Scientist: The target is an archaeal AsnC/Lrp transcription regulator ligand-binding domain: MVIGITMVKVVHGQERSVYCSIKGKDGILDVYHIFGEYDFFVVLQAEGLVKLSELMENIQETHNVVLARTILVGWDSGLQEHPAAKAQV

The starting nanobody, numbered sequentially rather than by an antibody scheme, is: QVQLQESGGGLVQPGGSLRLSCAASGSSVSPLLMGWYRQDPGKGRELVALITKSGRISYAGSVKGRFTISRDNAKNTVYLEMSSLKPEDTAVYYCNALVEVEDGIFGQFWGQGTQVTVSS

Backbone model:
Amino acid sequence: MVIGITMVKVVHGQERSVYCSIKGKDGILDVYHIFGEYDFFVVLQAEGLVKLSELMENIQETHNVVLARTILVGWDSGLQEHPAAKAQV
Amino acid sequence: QVQLQESGGGLVQPGGSLRLSCAASGSSVSPLLMGWYRQDPGKGRELVALITKSGRISYAGSVKGRFTISRDNAKNTVYLEMSSLKPEDTAVYYCNALVEVEDGIFGQFWGQGTQVTVSS
């Protein structure tokens, strides 16, 4: 079991539609509305990294999703991580 | 700066019980996620249990039905009630928290770990 965080930016005005679409997917533990560059903070759970990657792609391909970035929770990096730093290639 | 402090580890006989606590200090807001990971020597950390700010919970299959996670958002504290403990539960248990440190900026924090030993 691995836990991921996906930050999602949506088309302006489509927040409720995208929330309902994302909330209905398997592997979604929780969804938070946030302020800043992204609109939602999505907590993912999956049986492994392959399944997590499939879920990340599914979220990215959701209608009215502009951008999605994912980080792993519980990954030992030795440094504190900010999702924005991971989102920059 | 957010800091996590674990307590409650120790030595216990098989079938025994322990209660772990972890308090997050240095944050004015409740962490979005709090949870427990454990580590055997020479292995990576594995998820034991995680609880979201809204109370959604994930357990590792190996502990489901024996362990209970809960949190007190007012105290920024997570608890792990461990029962029916087995020798294979022996590990260092680490507290983990995900905190919004600024608008849209998140930090992941770890405690220093607490030893749990289950031995006859």
């Amino acid at each position: 079991m691995v836990i991921g965080i996906t930050m999602v930016k949506v088309v302006h005005g489509q927040e409720r539609s995208v929330y309902c679409s994302i909330k209905g997917k398997d592997g979604i533990l929780d969804v938070y509305h946030i302020f800043g560059e992204y609109d939602f903070f999505v907590v993912l759970q999956a049986e492994g990294l392959v399944k997590l990657s499939e879920l990340m792609e599914n979220i990215q391909e959701t209608h009215n999703v502009v951008l999605a970035r994912t980080i792993l929770v519980g990954w030992d990096s030795g440094l504190q991580e900010h999702p924005a730093a991971k989102a920059q290639v | 700066q957010v800091q996590l402090q674990e307590s409650g580890g120790g030595l216990v006989q098989p079938g025994g019980s322990l209660r772990l606590s972890c308090a997050a200090s240095g944050s004015s807001v409740s962490p979005l996620l709090m949870g427990w990971y454990r580590q055997d020597p020479g292995k990576g950390r594995e998820l034991v249990a995680l609880i979201t700010k809204s109370g959604r919970i994930s357990y590792a299959g190996s502990v489901k039905g024996r362990f209970t996670i809960s949190r007190d958002n007012a105290k920024n504290t997570v608890y792990l009630e461990m029962s029916s403990l087995k020798p294979e539960d022996t590990a260092v248990y680490y507290c983990n928290a995900l905190v919004e440190v600024e608008d849209g900026i998140f930090g992941q924090f770890w405690g220093q770990g607490t030893q749990v030993t289950v031995s006859s």

How does it sit?

Colleague: It lies across the target's strands. CDR1 and CDR3 cover a hydrophobic patch around target Ile5 and Phe41, CDR2 meets target Leu29, Asp30 and Tyr32, and the framework reaches target Val73 and Gly74. Every structure here, and every gain, loss or tie, is a computational estimate rather than a measurement.

Scientist: The first mutant is F106I/F109L, in CDR3. Phe106 rests on target Met7, Ile34 and Phe41, and Phe109 on Gln80.

Colleague: The pair is predicted to be tolerated, with little change. Ile106 keeps only target Phe41 and Leu109 has no steady contact, so neither ring seems essential. The start remains the working design.

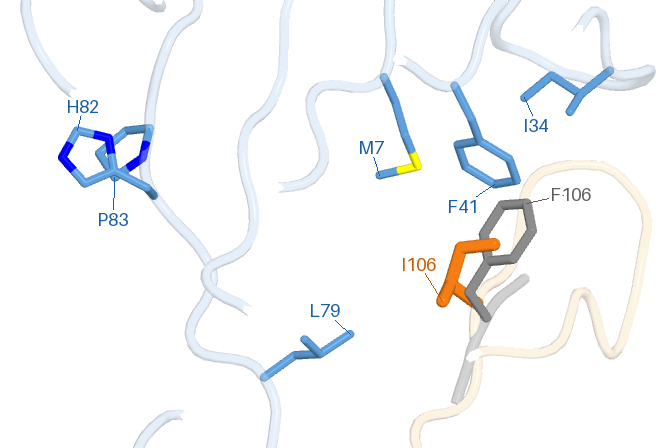
F106I near target Met7, Ile34 and Phe41, with the old side chain gray, the new one orange and target residues blue. Here and below, any dashes link polar atoms that lie close in one sampled model; the text counts only contacts that most of the models share.

Scientist: What about K53S/D103S? CDR2's Lys53 lies against target Tyr32 and bonds to it through its backbone, while CDR3's Asp103 grazes target Phe35.

Colleague: Predicted affinity increases, and this becomes the working design. Ser53 keeps the backbone bond and adds a side-chain hydrogen bond to Tyr32, while Ser103 only brushes the target. The added bond may help, though the edits aren't separated.

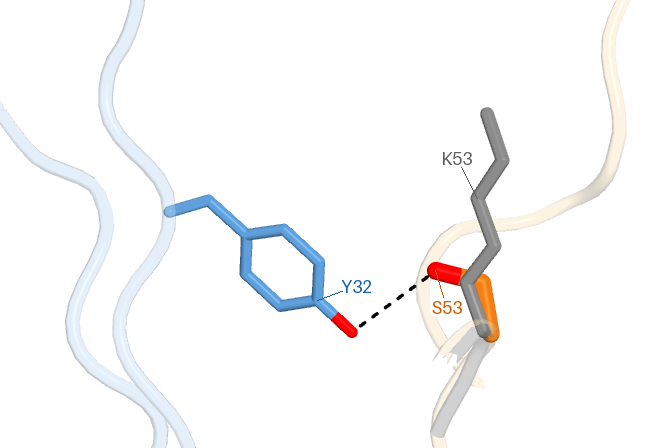
K53S beside target Tyr32.

Scientist: Next is S58A/L98I/F106L. CDR2's Ser58 hydrogen-bonds to target Gln45. In CDR3, Leu98 touches target Ile5, and Phe106 touches Met7, Phe41 and Ile71.

Colleague: It is a better predicted binder, so all three carry forward. Ala58 and Ile98 make only light contact, and Leu106 meets target Ile5 and Phe41. The pose shifts, bringing framework Glu46 to target Asp76 and Ser77. The trimmed side chains may permit that reseating.

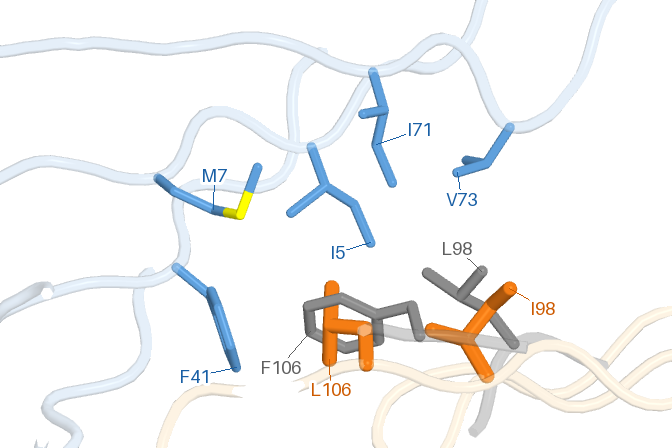
F106L and L98I among target Ile5, Met7, Phe41, Ile71 and Val73.

Scientist: And L33V/S53M? CDR1's Leu33 sits on target Ile5 and Val43, and Ser53 has its bonds to target Tyr32.

Colleague: That is computed to be unfavorable. The shorter Val33 hardly reaches its partners, and Met53 trades the hydroxyl's bond for packing. Either loss could be responsible.

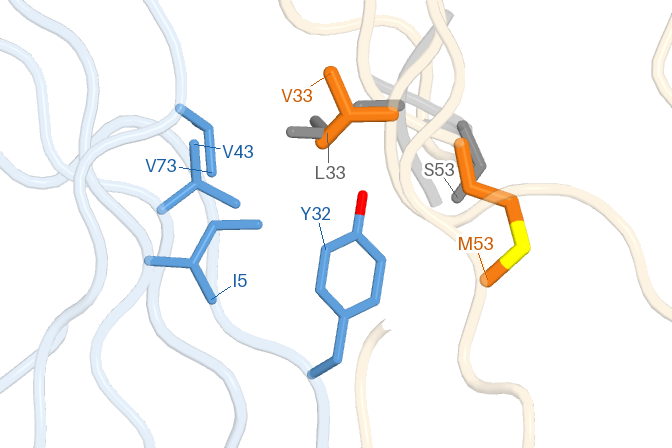
L33V and S53M with target Ile5, Tyr32 and Val43.

Scientist: Take T52I/I57P, in CDR2. Thr52 contacts target Leu29 and hydrogen-bonds to Asp30, while Ile57 skims Leu29.

Colleague: Predicted affinity decreases sharply, and no reliable pose emerges. Isoleucine lacks the hydroxyl for Asp30 and proline could distort the backbone, but both explanations are guesses.

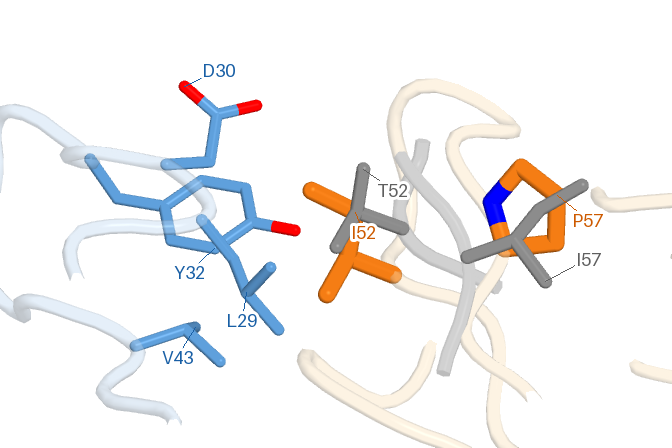
T52I and I57P near target Leu29, Asp30 and Tyr32.

Scientist: How about S53G/A58Y/E100Y? Ser53 bonds to target Tyr32, Ala58 lightly touches Met1, Ile3, Leu29 and Gln45, and CDR3's Glu100 leans on target Phe41.

Colleague: It is a much poorer predicted binder. Both tyrosines gain packing, Tyr58 on target Met1, Ile3 and Gln45, and Tyr100 on Ile34 and Phe41. But Gly53 loses the side-chain bond, and binder Ser103 loses one to target Phe35. The extra bulk apparently doesn't compensate.

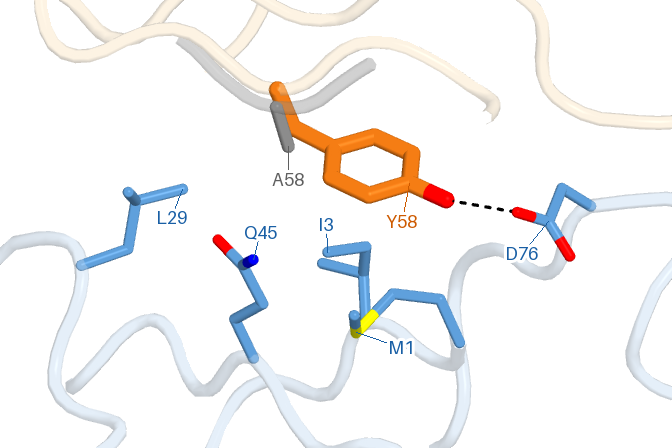
A58Y among target Met1, Ile3, Leu29 and Gln45.

Scientist: Then S54R/G104V. CDR2's Ser54 hydrogen-bonds to target Asp30, and CDR3's Gly104 grazes target Ile34, Phe35 and Phe41.

Colleague: This is predicted to be advantageous and becomes the working design. Arg54 forms a salt bridge with target Asp30, lies against Tyr32 and bonds to Val31's backbone. Val104 makes little contact, but neighboring Ser103 now pairs backbone to backbone with target Phe35. Charge pairing and a reshaped loop could both contribute.

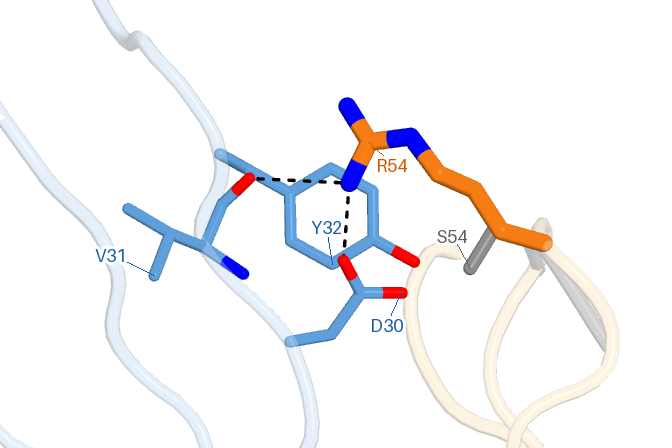
S54R with target Asp30, Val31 and Tyr32.

Scientist: What of L32F/R54Y? CDR1's Leu32 touches target Tyr32 and Phe41, and Arg54 holds that salt bridge.

Colleague: Predicted affinity decreases a great deal. Phe32 keeps leucine's contacts. Tyr54 still rests on target Asp30 and Tyr32, but the salt bridge and the Val31 bond vanish, as does Ser103's pairing with target Phe35. Packing alone probably can't replace those polar links.

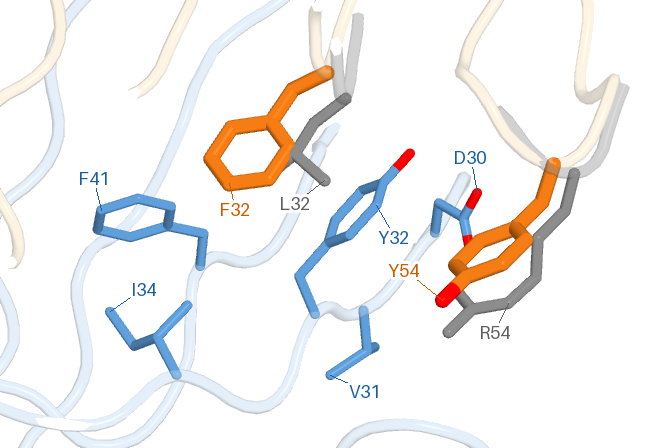
R54Y and L32F near target Asp30, Val31, Tyr32 and Phe41.

Scientist: Consider R56E/Q108I. CDR2's Arg56 lies on target Leu29 and bonds to its backbone, while CDR3's Gln108 brushes target Val73.

Colleague: The pair is predicted to be very damaging, and its placement is uncertain. Glutamate cannot donate arginine's hydrogen bond and might be repelled by target Asp30.

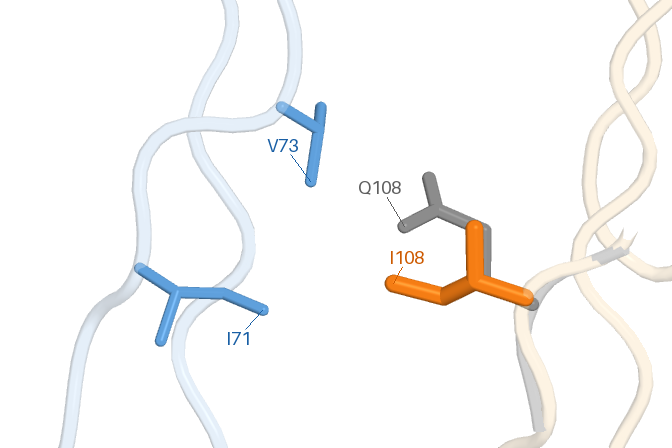
Q108I near target Ile71 and Val73, with the mutant laid onto the earlier design's pose.

Scientist: And T52N/R56K? Thr52 bonds to target Asp30, and Arg56 to Leu29's backbone.

Colleague: It is computed to be strongly unfavorable, with no dependable pose. Polarity and charge are preserved, so the exact shape of threonine or arginine may matter.

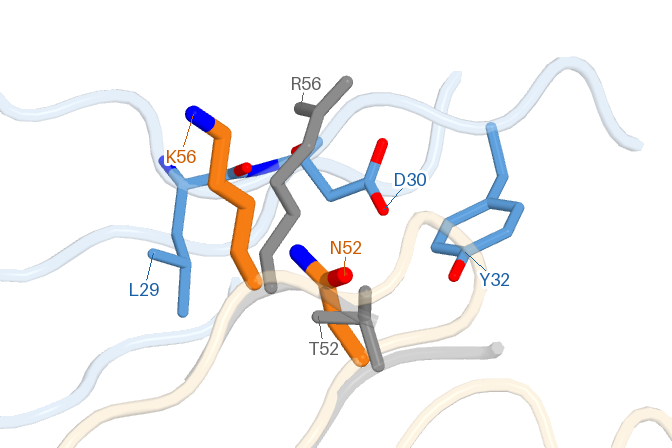
T52N and R56K near target Leu29, Asp30 and Tyr32, overlaid on the earlier design's pose.

Scientist: Now L33V/A58V. Leu33 at this point only skims target Ile5 and Val43, and Ala58 skims Met1, Ile3 and Gln45.

Colleague: That is a far poorer predicted binder. Val33 reaches target Phe41, and Val58 presses on Met1, Ile3, Leu29 and Gln45. Yet framework Leu47 leaves target Gly74 and Trp75, and Ser103 loses its backbone pairing. Bulk at 58 may disturb the seating, although Val33 is also suspect.

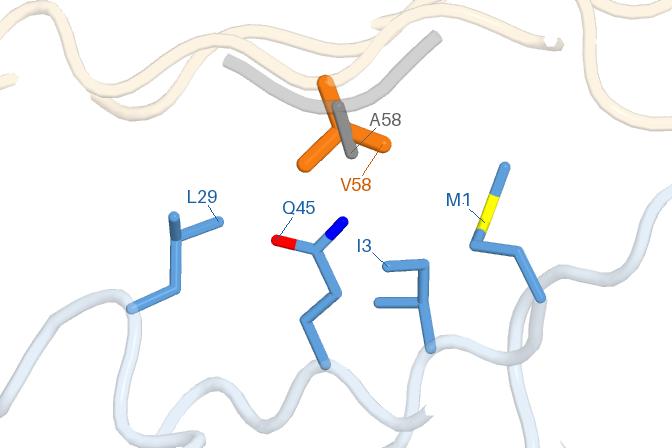
A58V against target Met1, Ile3, Leu29 and Gln45.

Scientist: What happens with R54S/A58N/S103D? Arg54 bridges to target Asp30, Ala58 sits lightly by Ile3 and Gln45, and Ser103 pairs with target Phe35.

Colleague: Predicted affinity decreases steeply. Asp103 keeps the pairing and Asn58 bonds to target Gln45, but Ser54 offers Asp30 only a hydrogen bond. The pose shifts, loosening framework contacts and putting binder Arg56 near the like charge of target Lys23. The lost salt bridge is one plausible cause.

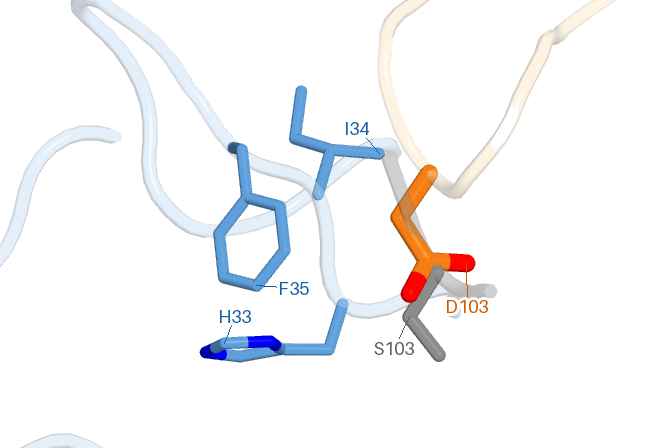
S103D beside target His33, Ile34 and Phe35.

Scientist: Next, R54D/I98T/I105Y. Besides Arg54 at target Asp30, this involves CDR3's Ile98, on target Ile5 and Phe41, and Ile105, on Ile34 and Phe41.

Colleague: These are predicted to be severely damaging, leaving no trustworthy pose. Asp54 would face another negative charge, and the other edits would bring hydroxyls to a hydrophobic patch.

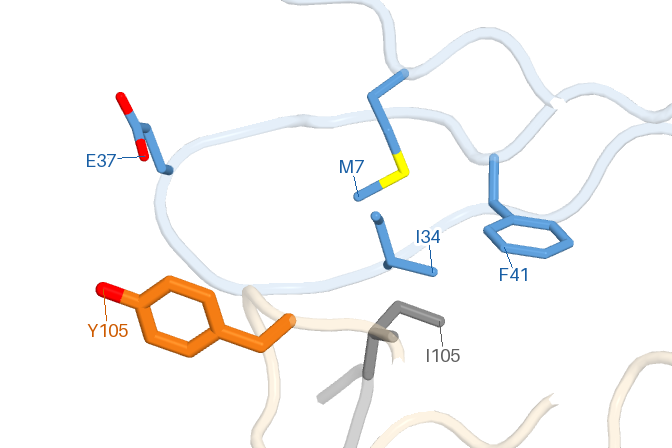
I105Y near target Met7, Ile34, Glu37 and Phe41, overlaid on the earlier design's pose.

Scientist: How does R56V/S103Y fare? Arg56 bonds to the backbone of target Leu29, and Ser103 to that of Phe35.

Colleague: It is a much poorer predicted binder, without a convincing pose. Valine can't supply arginine's bond, and tyrosine might crowd the loop, but the cause stays open.

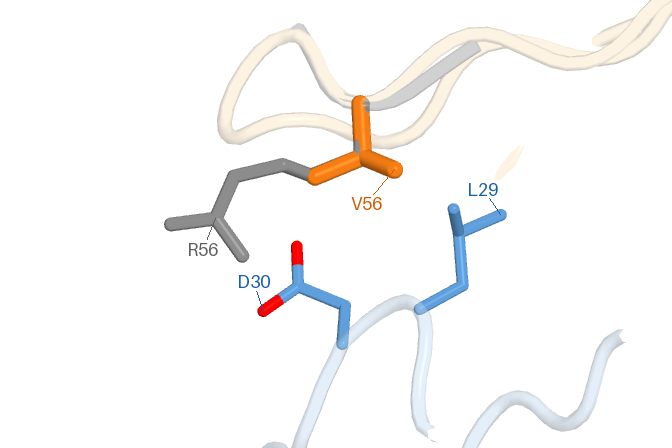
R56V near target Leu29 and Asp30, overlaid on the earlier design's pose.

Scientist: And S53W/S103E? These serines bond to target Tyr32 and Phe35, respectively.

Colleague: The combination is computed to be highly unfavorable. Trp53 keeps the backbone bond and packing but loses the side-chain bond. Glu103 has no lasting contact, and binder Ile105 leaves target Ile34 and Phe41, suggesting that CDR3 loses its footing.

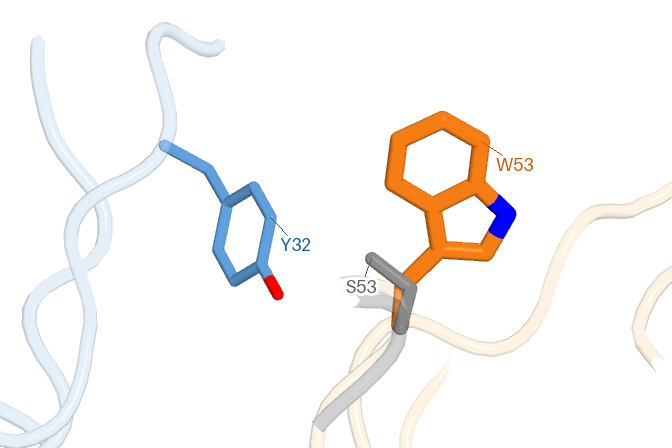
S53W beside target Tyr32.

Scientist: Take L32Y/I98L. Binder Leu32 touches target Tyr32 and Phe41, and Ile98 touches Ile5 and Phe41.

Colleague: Predicted affinity decreases greatly, and the pose is unresolved. Earlier designs accommodated Leu98, so I suspect the larger Tyr32 of the binder, though the surroundings have changed since.

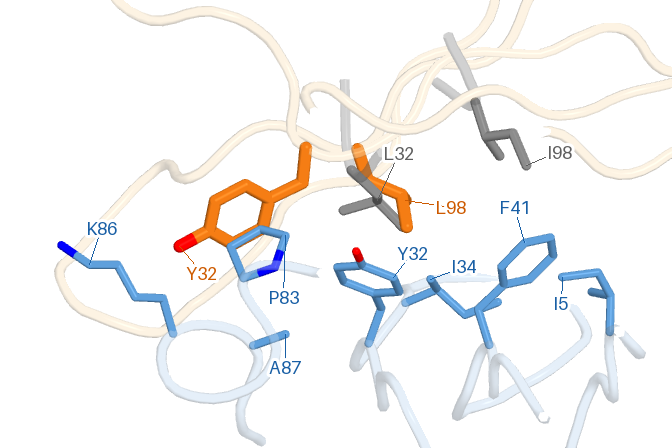
L32Y and I98L near target Ile5, Tyr32, Ile34 and Phe41.

Scientist: What about Y59W/I105F? CDR2's Tyr59 grazes target Met1, and Ile105 rests on target Ile34 and Phe41.

Colleague: That is predicted to be heavily damaging. Trp59 still only grazes Met1, while Phe105 has no steady contact, and Ser103's backbone pairing disappears. A ring may fit poorly where isoleucine sat.

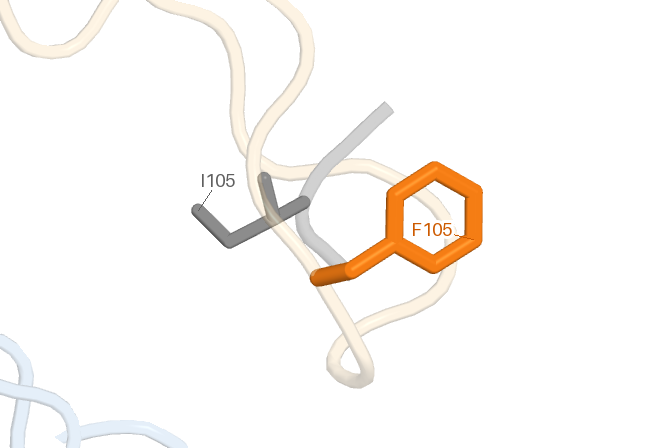
I105F, with the old binder laid onto the new pose and no target residue close enough to draw.

Scientist: So which design is best overall?

Colleague: The one carrying K53S/S54R/S58A/L98I/D103S/G104V/F106L. It is a far better predicted binder than the start, with a confidently modelled interface: QVQLQESGGGLVQPGGSLRLSCAASGSSVSPLLMGWYRQDPGKGRELVALITSRGRIAYAGSVKGRFTISRDNAKNTVYLEMSSLKPEDTAVYYCNAIVEVESVILGQFWGQGTQVTVSS

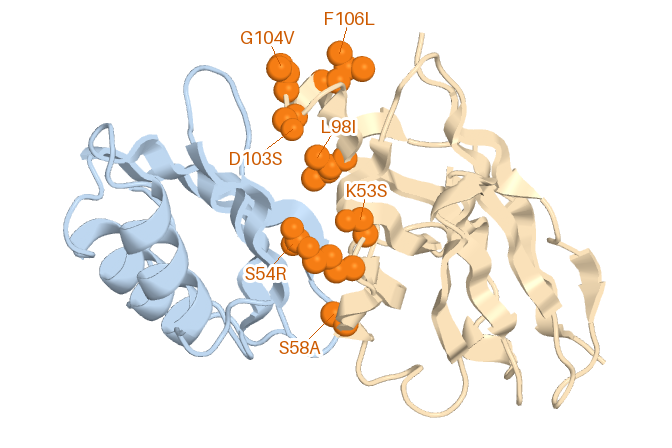
The final complex, target pale blue and binder pale orange, with side chains that differ from the start as orange spheres.

Scientist: What does this target want from a binder?

Colleague: The predictions favor precise polar contacts along target Leu29 to Tyr32: hydroxyls from binder Thr52 and Ser53, a salt bridge from Arg54 to Asp30, and Arg56 reaching Leu29's backbone. Around target Phe41 they favor aliphatic side chains, namely binder Leu32, Ile98 and Ile105, with Ser103 pairing to the backbone of target Phe35. Framework Tyr37, Glu46 and Leu47 hold target Val73 to Ser77, and binder position 58 does best small.

Edits always came in groups, so individual credit is uncertain. Still, the predictions argue against aromatics at binder 32 or 105, shortening Leu33, enlarging Ala58, removing the hydroxyls at 52 and 53, and replacing either CDR2 arginine, especially with an acid.